Q: The target is a STAS/SEC14 domain-containing protein from Hymenobacter.

Target sequence: MLINYLLDGDGSCCTLTFEEADGWLRATWRGHVDAPEAMRGAENYLAQAGAFHCPYLLNDNVALQGSWFDSVEWLERVWLPQALQRGLHYVAHVVQADTHTDILTLTFPEPLVGVLELQIFHQVAEAEEWLRSCQQRAALE

Starting nanobody sequence: QLQLVESGGGLVQAGGSMRLSCAASRNISNFIVGWHRQAPGKQRELVAKIYRTSTDYADSVKGRFTISRDNTKNTVYLQMNSLKVEDTAVYYCAALALMAPGAYWGQGTQVTVSS

Modelled complex:
């Protein structure tokens, strides 16, 4: 179910959907996305996701191109605390195998342990399987 | 774009010490930075990683290797002590953003430990 999408003049886009059958939010990025566009897409999440109180995000970057480097500090310092306040707890990043490394396992610093779980995958199916396992674990706890 | 350049590799006698440097072309203070290594005919493996002040190490190097960073120089270091012949590998620096997934790799620096 489409919540919103942002289309840029160069054909790049960010789509936010709520996957009703699966129970997670999905952000899908296509085309050349620079730091201002990444920040606008992330702000759109904050504006829309609060109504869902959904702790699960599938962040699909398979079709993502471009240079988002300058958004990194803002995403961690400004966006993330607000996303956590809106209930975010589990993030699955799906990345292109040829543009990203698959060998870094994230170890969160002490302030984030137990607050955010984040994993990186090369295929959407793997990310979906992980998010389902997180849902099952959370239902038992 | 971000570039990572490793330096400090070379030949060293077993039991010796060596320090590797990973210089970044831009600020990486908010990145997870890791050292990986690949010996001939083996898969690349994580050796050490650092995020802000949090560090983690592969069991094979615990107590011998120390990862550290100097954010004023955009540089991450790997201090390698008590080197063994099995530490011989090409060592790679990698940086990964936490919330904007993308990883950057250096081109590697050779470390050779002779008996």

A: All structures and binding outcomes here are computed predictions, not laboratory measurements.

Q: Numbering each chain sequentially, take the binder change R26M. True or false: relative to the starting design, it would favor binding.

A: False; it is predicted to disfavor binding. In the starting design, R26 of the binder's CDR1 loop rests against target F69 and forms a salt bridge with target D70. With methionine, no reliable bound arrangement emerges. Methionine is long but uncharged, so the missing salt bridge is a plausible cause. The starting design remains the running best.

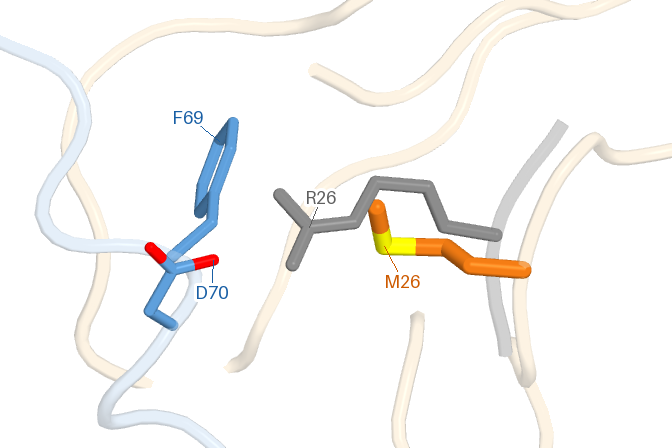
R26M beside target F69 and D70, with the old side chain in gray, the new one in orange and target residues in blue. In every panel, a dashed line is a polar contact in that particular model; only those that persist from model to model count as bonds in the text.

Q: Quick sanity check on L98D: gain, loss, or wash?

A: A predicted loss, so leucine stays. Binder L98, in CDR3, nestles among target F108, L112 and L118, while its backbone hydrogen-bonds to target H93. The aspartate candidate cannot be placed on the target with confidence, probably because burying a charge among these nonpolar side chains is costly.

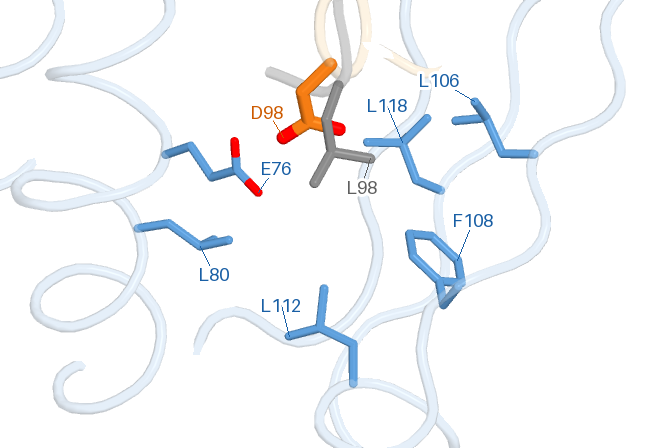
L98D overlaid on the earlier design's pose, with target F108, L112 and L118.

Q: Choose one label for D56K: beneficial, detrimental, or neutral.

A: Neutral in the prediction, and it is not kept. Binder D56, in CDR2, only grazes target T107, and lysine finds no consistent partner. The position seems too peripheral for a charge reversal to matter.

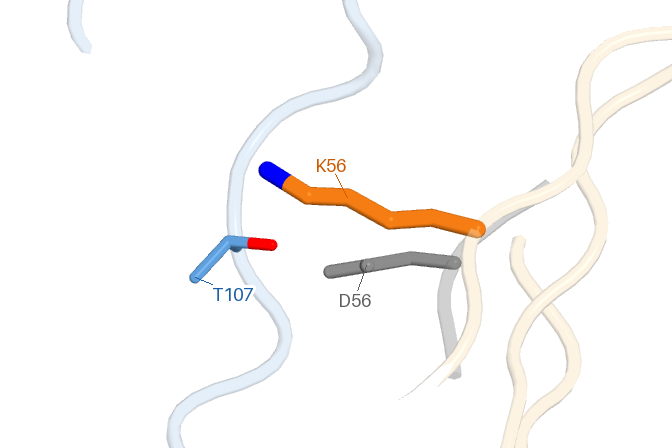
D56K shown with target T107.

Q: How does the K49D candidate bind compared with the running best?

A: It is expected to bind about as well, so K49 stays. This binder CDR2 lysine brushes target T105, L106 and T107, and aspartate still brushes the last two. None of those neighbors is charged, which may explain why either sign is tolerated.

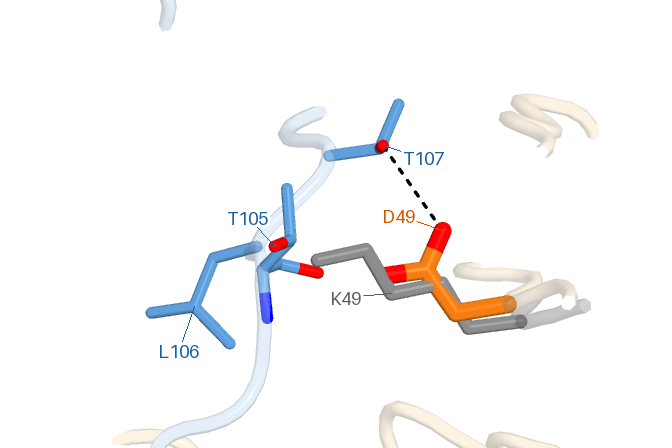
K49D shown with target T105, L106 and T107.

Q: Good or bad for binding: R26Y?

A: Bad, by prediction, and arginine is retained. Where binder R26 engages target F69 and D70, the tyrosine candidate has no dependable pose. A ring could in principle stack on F69, but tyrosine, like methionine, offers D70 no positive charge. Together, the two candidates suggest that packing alone is insufficient here.

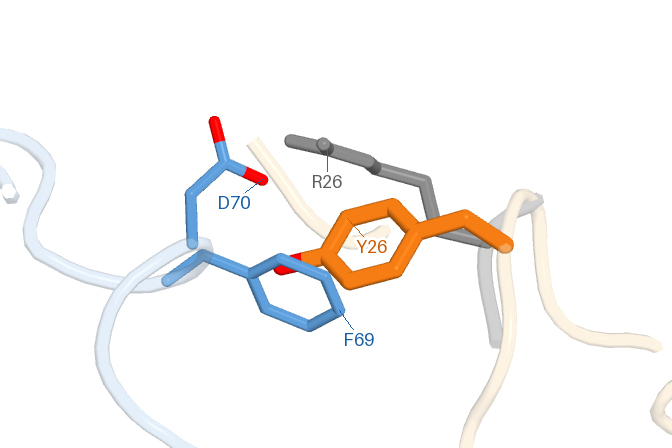
R26Y overlaid on the earlier design's pose, with target F69 and D70.

Q: What is the predicted binding consequence of A103S?

A: None. Binder A103, in CDR3, lies against target H100 and makes a backbone hydrogen bond to it, whereas serine only skims target D98 and H100. Those alanine contacts apparently contribute little, and the running best is unchanged.

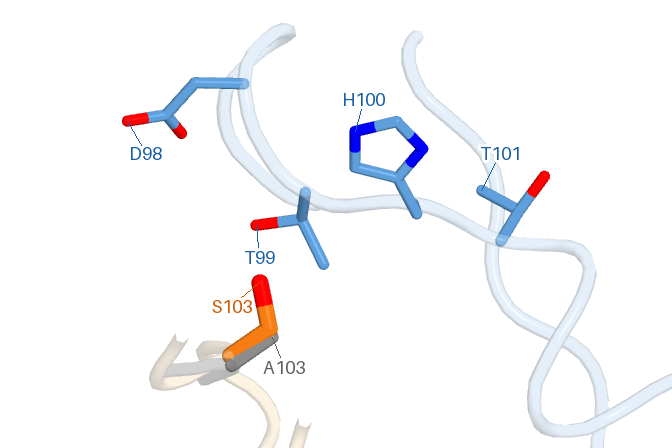
A103S shown with target D98, T99, H100 and T101.

Q: True or false: relative to the running best, R52Y would favor binding.

A: False; predicted binding is essentially unaffected, and R52 stays. This binder CDR2 position trades a salt bridge with target E76 for packing against target P109. Aromatic rings sit well on proline, so the new contact may offset the lost one, or the salt bridge may simply matter little.

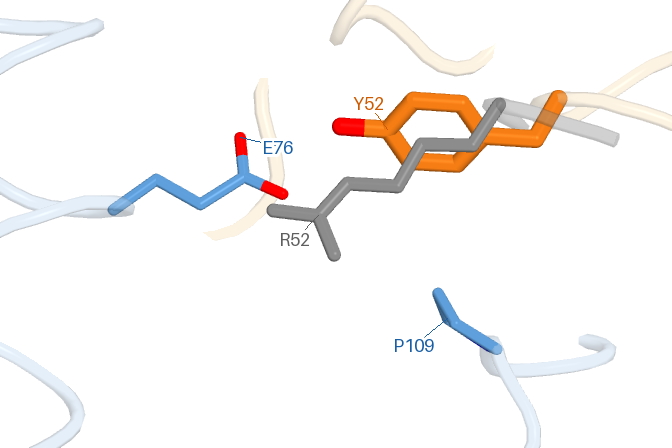
R52Y shown with target E76 and P109.

Q: Is I32A a gain, a loss, or a wash?

A: A wash, as modelled, and it is not carried forward. Binder I32, in CDR1, has no stable contact with the target, so trimming it presumably sacrifices little. Alanine just reaches target L106, and binder Y104 picks up packing on target W68, with no evident net benefit.

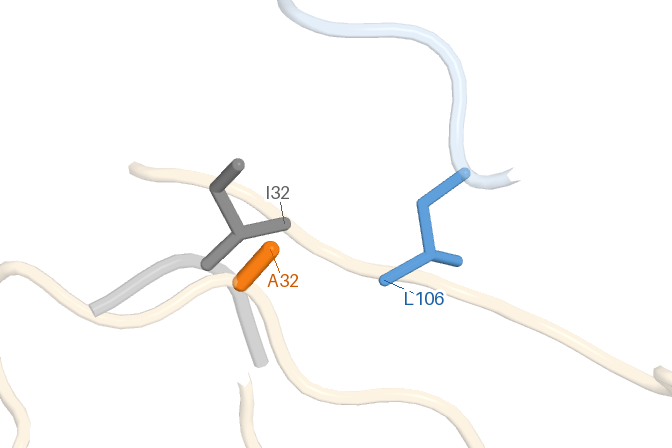
I32A shown with target L106.

Q: Which label fits Y51L: beneficial, detrimental, or neutral?

A: Detrimental in the prediction, so tyrosine remains. Binder Y51, in CDR2, hydrogen-bonds to target E76 and leans on target P109. With leucine, the binder's placement becomes uncertain. Leucine lacks both the hydroxyl and the flat ring, and this candidate cannot tell us which matters more.

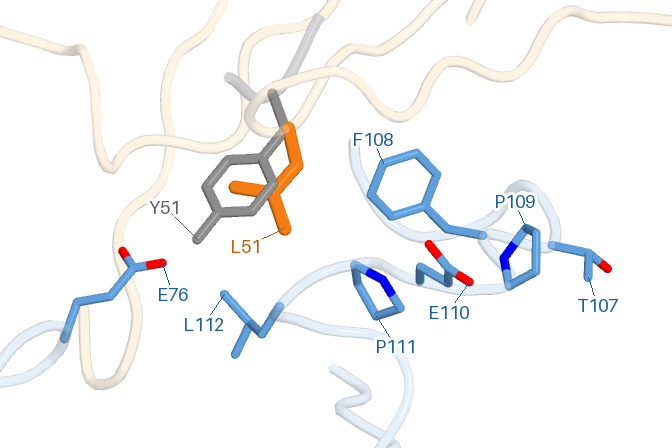
Y51L shown with target E76 and the loop from T107 to L112.

Q: Describe how the I32M candidate binds compared with the running best.

A: Its computed binding is much the same, and the change is not kept. Unlike isoleucine, the longer, flexible methionine at this binder position reaches target L104 and F108. The nonpolar chemistry matches, but the added contacts bring no clear advantage.

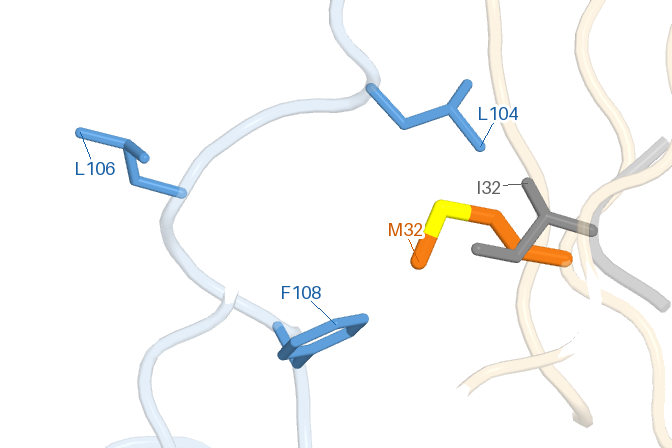
I32M shown with target L104, L106 and F108.

Q: Is M99V good or bad for binding?

A: Neither, according to the prediction, so M99 stays. This binder CDR3 methionine sits against target W79 and L80, while valine contacts target L75, E76 and L80. That helical surface seems able to accommodate either hydrophobic shape.

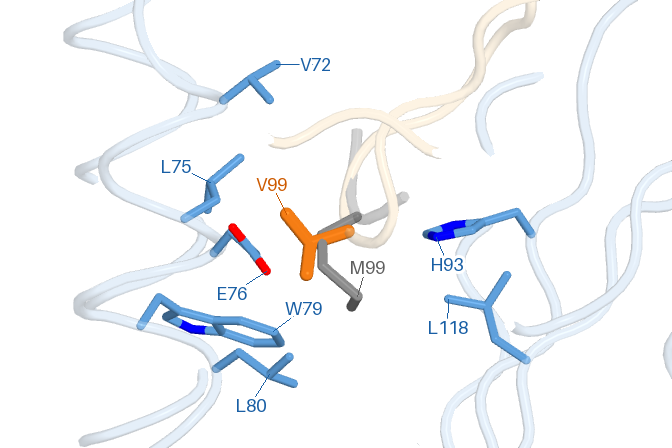
M99V shown with target L75, E76, W79 and L80.

Q: Give a verdict on the predicted effect of G102E on binding.

A: Improvement. This candidate becomes the running best. Binder G102, in CDR3, makes only glancing contact with target W68 and H100, whereas glutamate lies against W68. Elsewhere, binder I32 now meets target I103, and binder K49 hydrogen-bonds to the backbone of target T107. The benefit could come from the added contacts or from a less flexible loop once glycine is replaced.

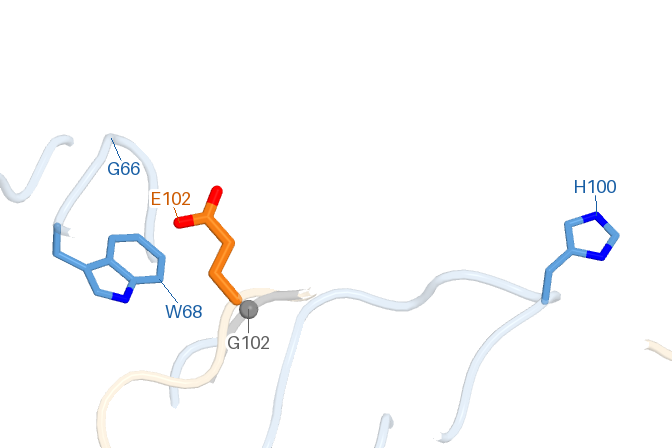
G102E shown with target G66, W68 and H100.

Q: True or false: adding N30W to the running best would favor binding.

A: True, as predicted for this candidate, making G102E+N30W the running best. Binder N30, in CDR1, contacts target E73 and E76. Tryptophan keeps both and extends to target R77, although binder framework residue L46 loses its contact with target I103. The broad ring plausibly covers the nonpolar stems of these charged helix residues better than asparagine can.

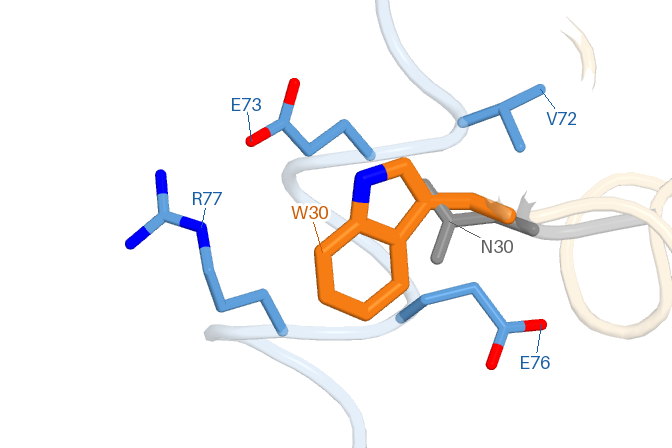
N30W shown with target V72, E73, E76 and R77.

Q: Quick check on L98I: gain, loss, or wash?

A: A predicted wash, so L98 stays. In the running best, this binder residue contacts target L118 and makes a backbone hydrogen bond to target H93, and isoleucine preserves both. Set beside L98D, this suggests that hydrophobic character matters more than exact branching.

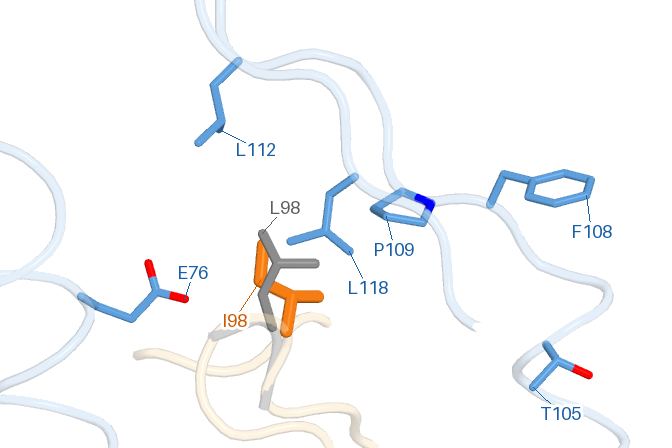
L98I shown with target F108, L112 and L118.

Q: Would you label E102S beneficial, detrimental, or neutral?

A: Neutral, as computed, and glutamate is retained. Binder E102 rests on target W68, while serine holds no lasting contact. Neither that packing nor the negative charge therefore looks essential to the benefit of G102E. Replacing a flexible glycine fits both results better, though that remains an inference.

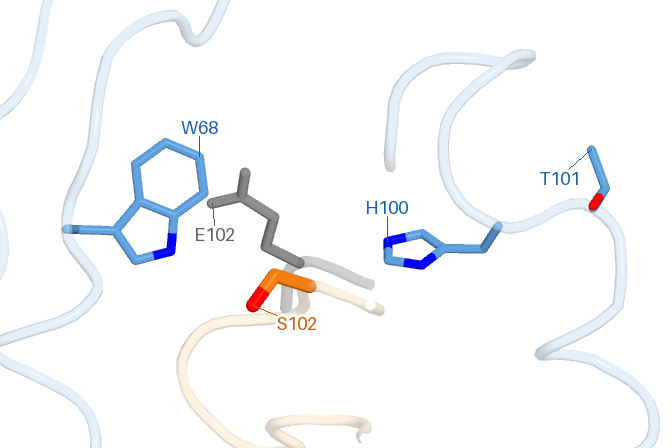
E102S shown with target W68, H100 and T101.

Q: How does binding of the I32L candidate compare with the running best?

A: It is predicted to bind more tightly, and G102E+N30W+I32L becomes the running best. Binder I32 by now touches target P109, while leucine settles against target L106 instead. Its branching may fit this loop better, but the contacts alone do not explain the gain, since methionine also finds nonpolar partners without benefit. The alanine and methionine candidates lack G102E+N30W, so the comparison is imperfect.

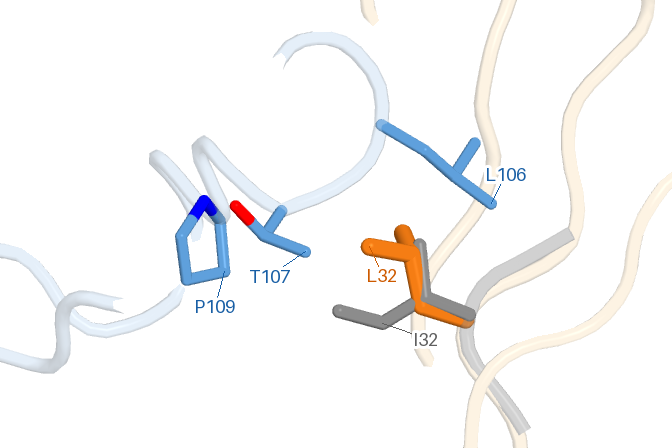
I32L shown with target L106, T107 and P109.

Q: Good or bad for binding: P101L?

A: Bad, in the prediction, so proline stays. Binder P101, in CDR3, sits on target strand residues H93 and V95, whereas leucine contacts target H93 and I120. Binder E102 gains a hydrogen bond to the backbone of target W68, but binder L96 loses target I120, and binder M99 loses target L75 and L118. Swapping the rigid proline for a bulkier residue probably disturbs how the rest of the loop fits.

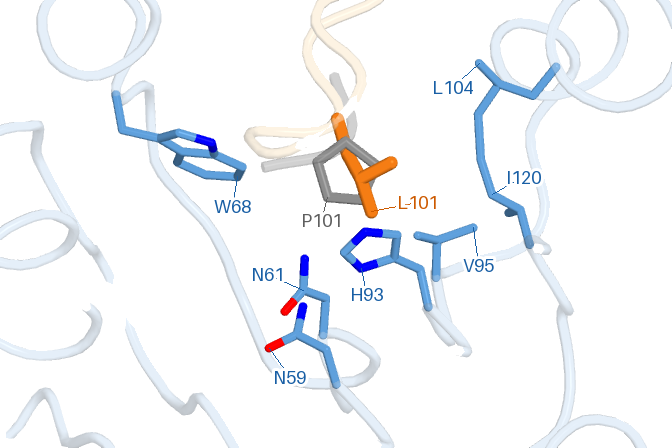
P101L shown with target W68, H93, V95 and I120.

Q: Which candidate is best overall?

A: The one carrying N30W+I32L+G102E. It is predicted to bind far better than the starting design, and its interface is modelled with confidence.

Final sequence: QLQLVESGGGLVQAGGSMRLSCAASRNISWFLVGWHRQAPGKQRELVAKIYRTSTDYADSVKGRFTISRDNTKNTVYLQMNSLKVEDTAVYYCAALALMAPEAYWGQGTQVTVSS

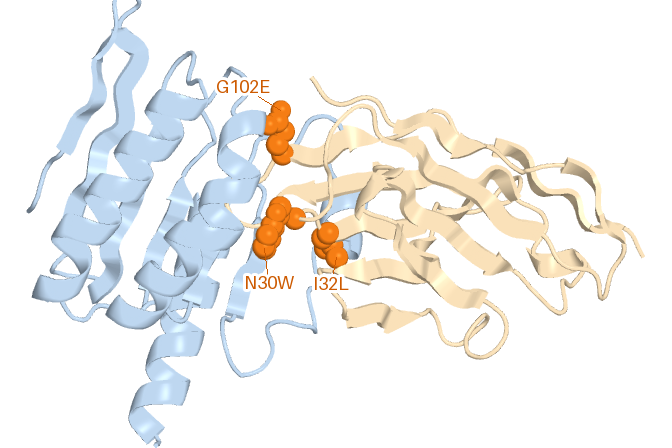
The whole final complex, with the target in pale blue, the binder in pale orange and the side chains of N30W+I32L+G102E as orange spheres.

Q: What does this target want from a binder?

A: The predictions favor a largely hydrophobic CDR3 set against the target's strands and helices. Binder position 98 suits leucine or isoleucine beside target L118, with a backbone hydrogen bond to target H93. Binder position 99 accepts methionine or valine near target L80, and position 101 prefers proline to leucine against target H93 and V95. At binder position 102, glutamate is favored over glycine, and serine does about as well as glutamate.

Around that core, the predictions favor binder R26 against target F69 and D70, and binder Y51 hydrogen-bonded to target E76. They also favor tryptophan at binder position 30, across target E73, E76 and R77, and leucine at binder position 32, against target L106. Binder L2, F31 and Y104 also surround target F69 in the final model, though no candidate tests them.

The changes to avoid, by these predictions, are removing the positive charge at binder position 26, trading the tyrosine at 51 for leucine, putting aspartate at 98 and replacing the proline at 101 with leucine. The changes tried at binder positions 49, 52, 56 and 103 make little computed difference in the starting design. An extra contact does not by itself mean better predicted binding, so each change is best judged by its effect on the whole interface.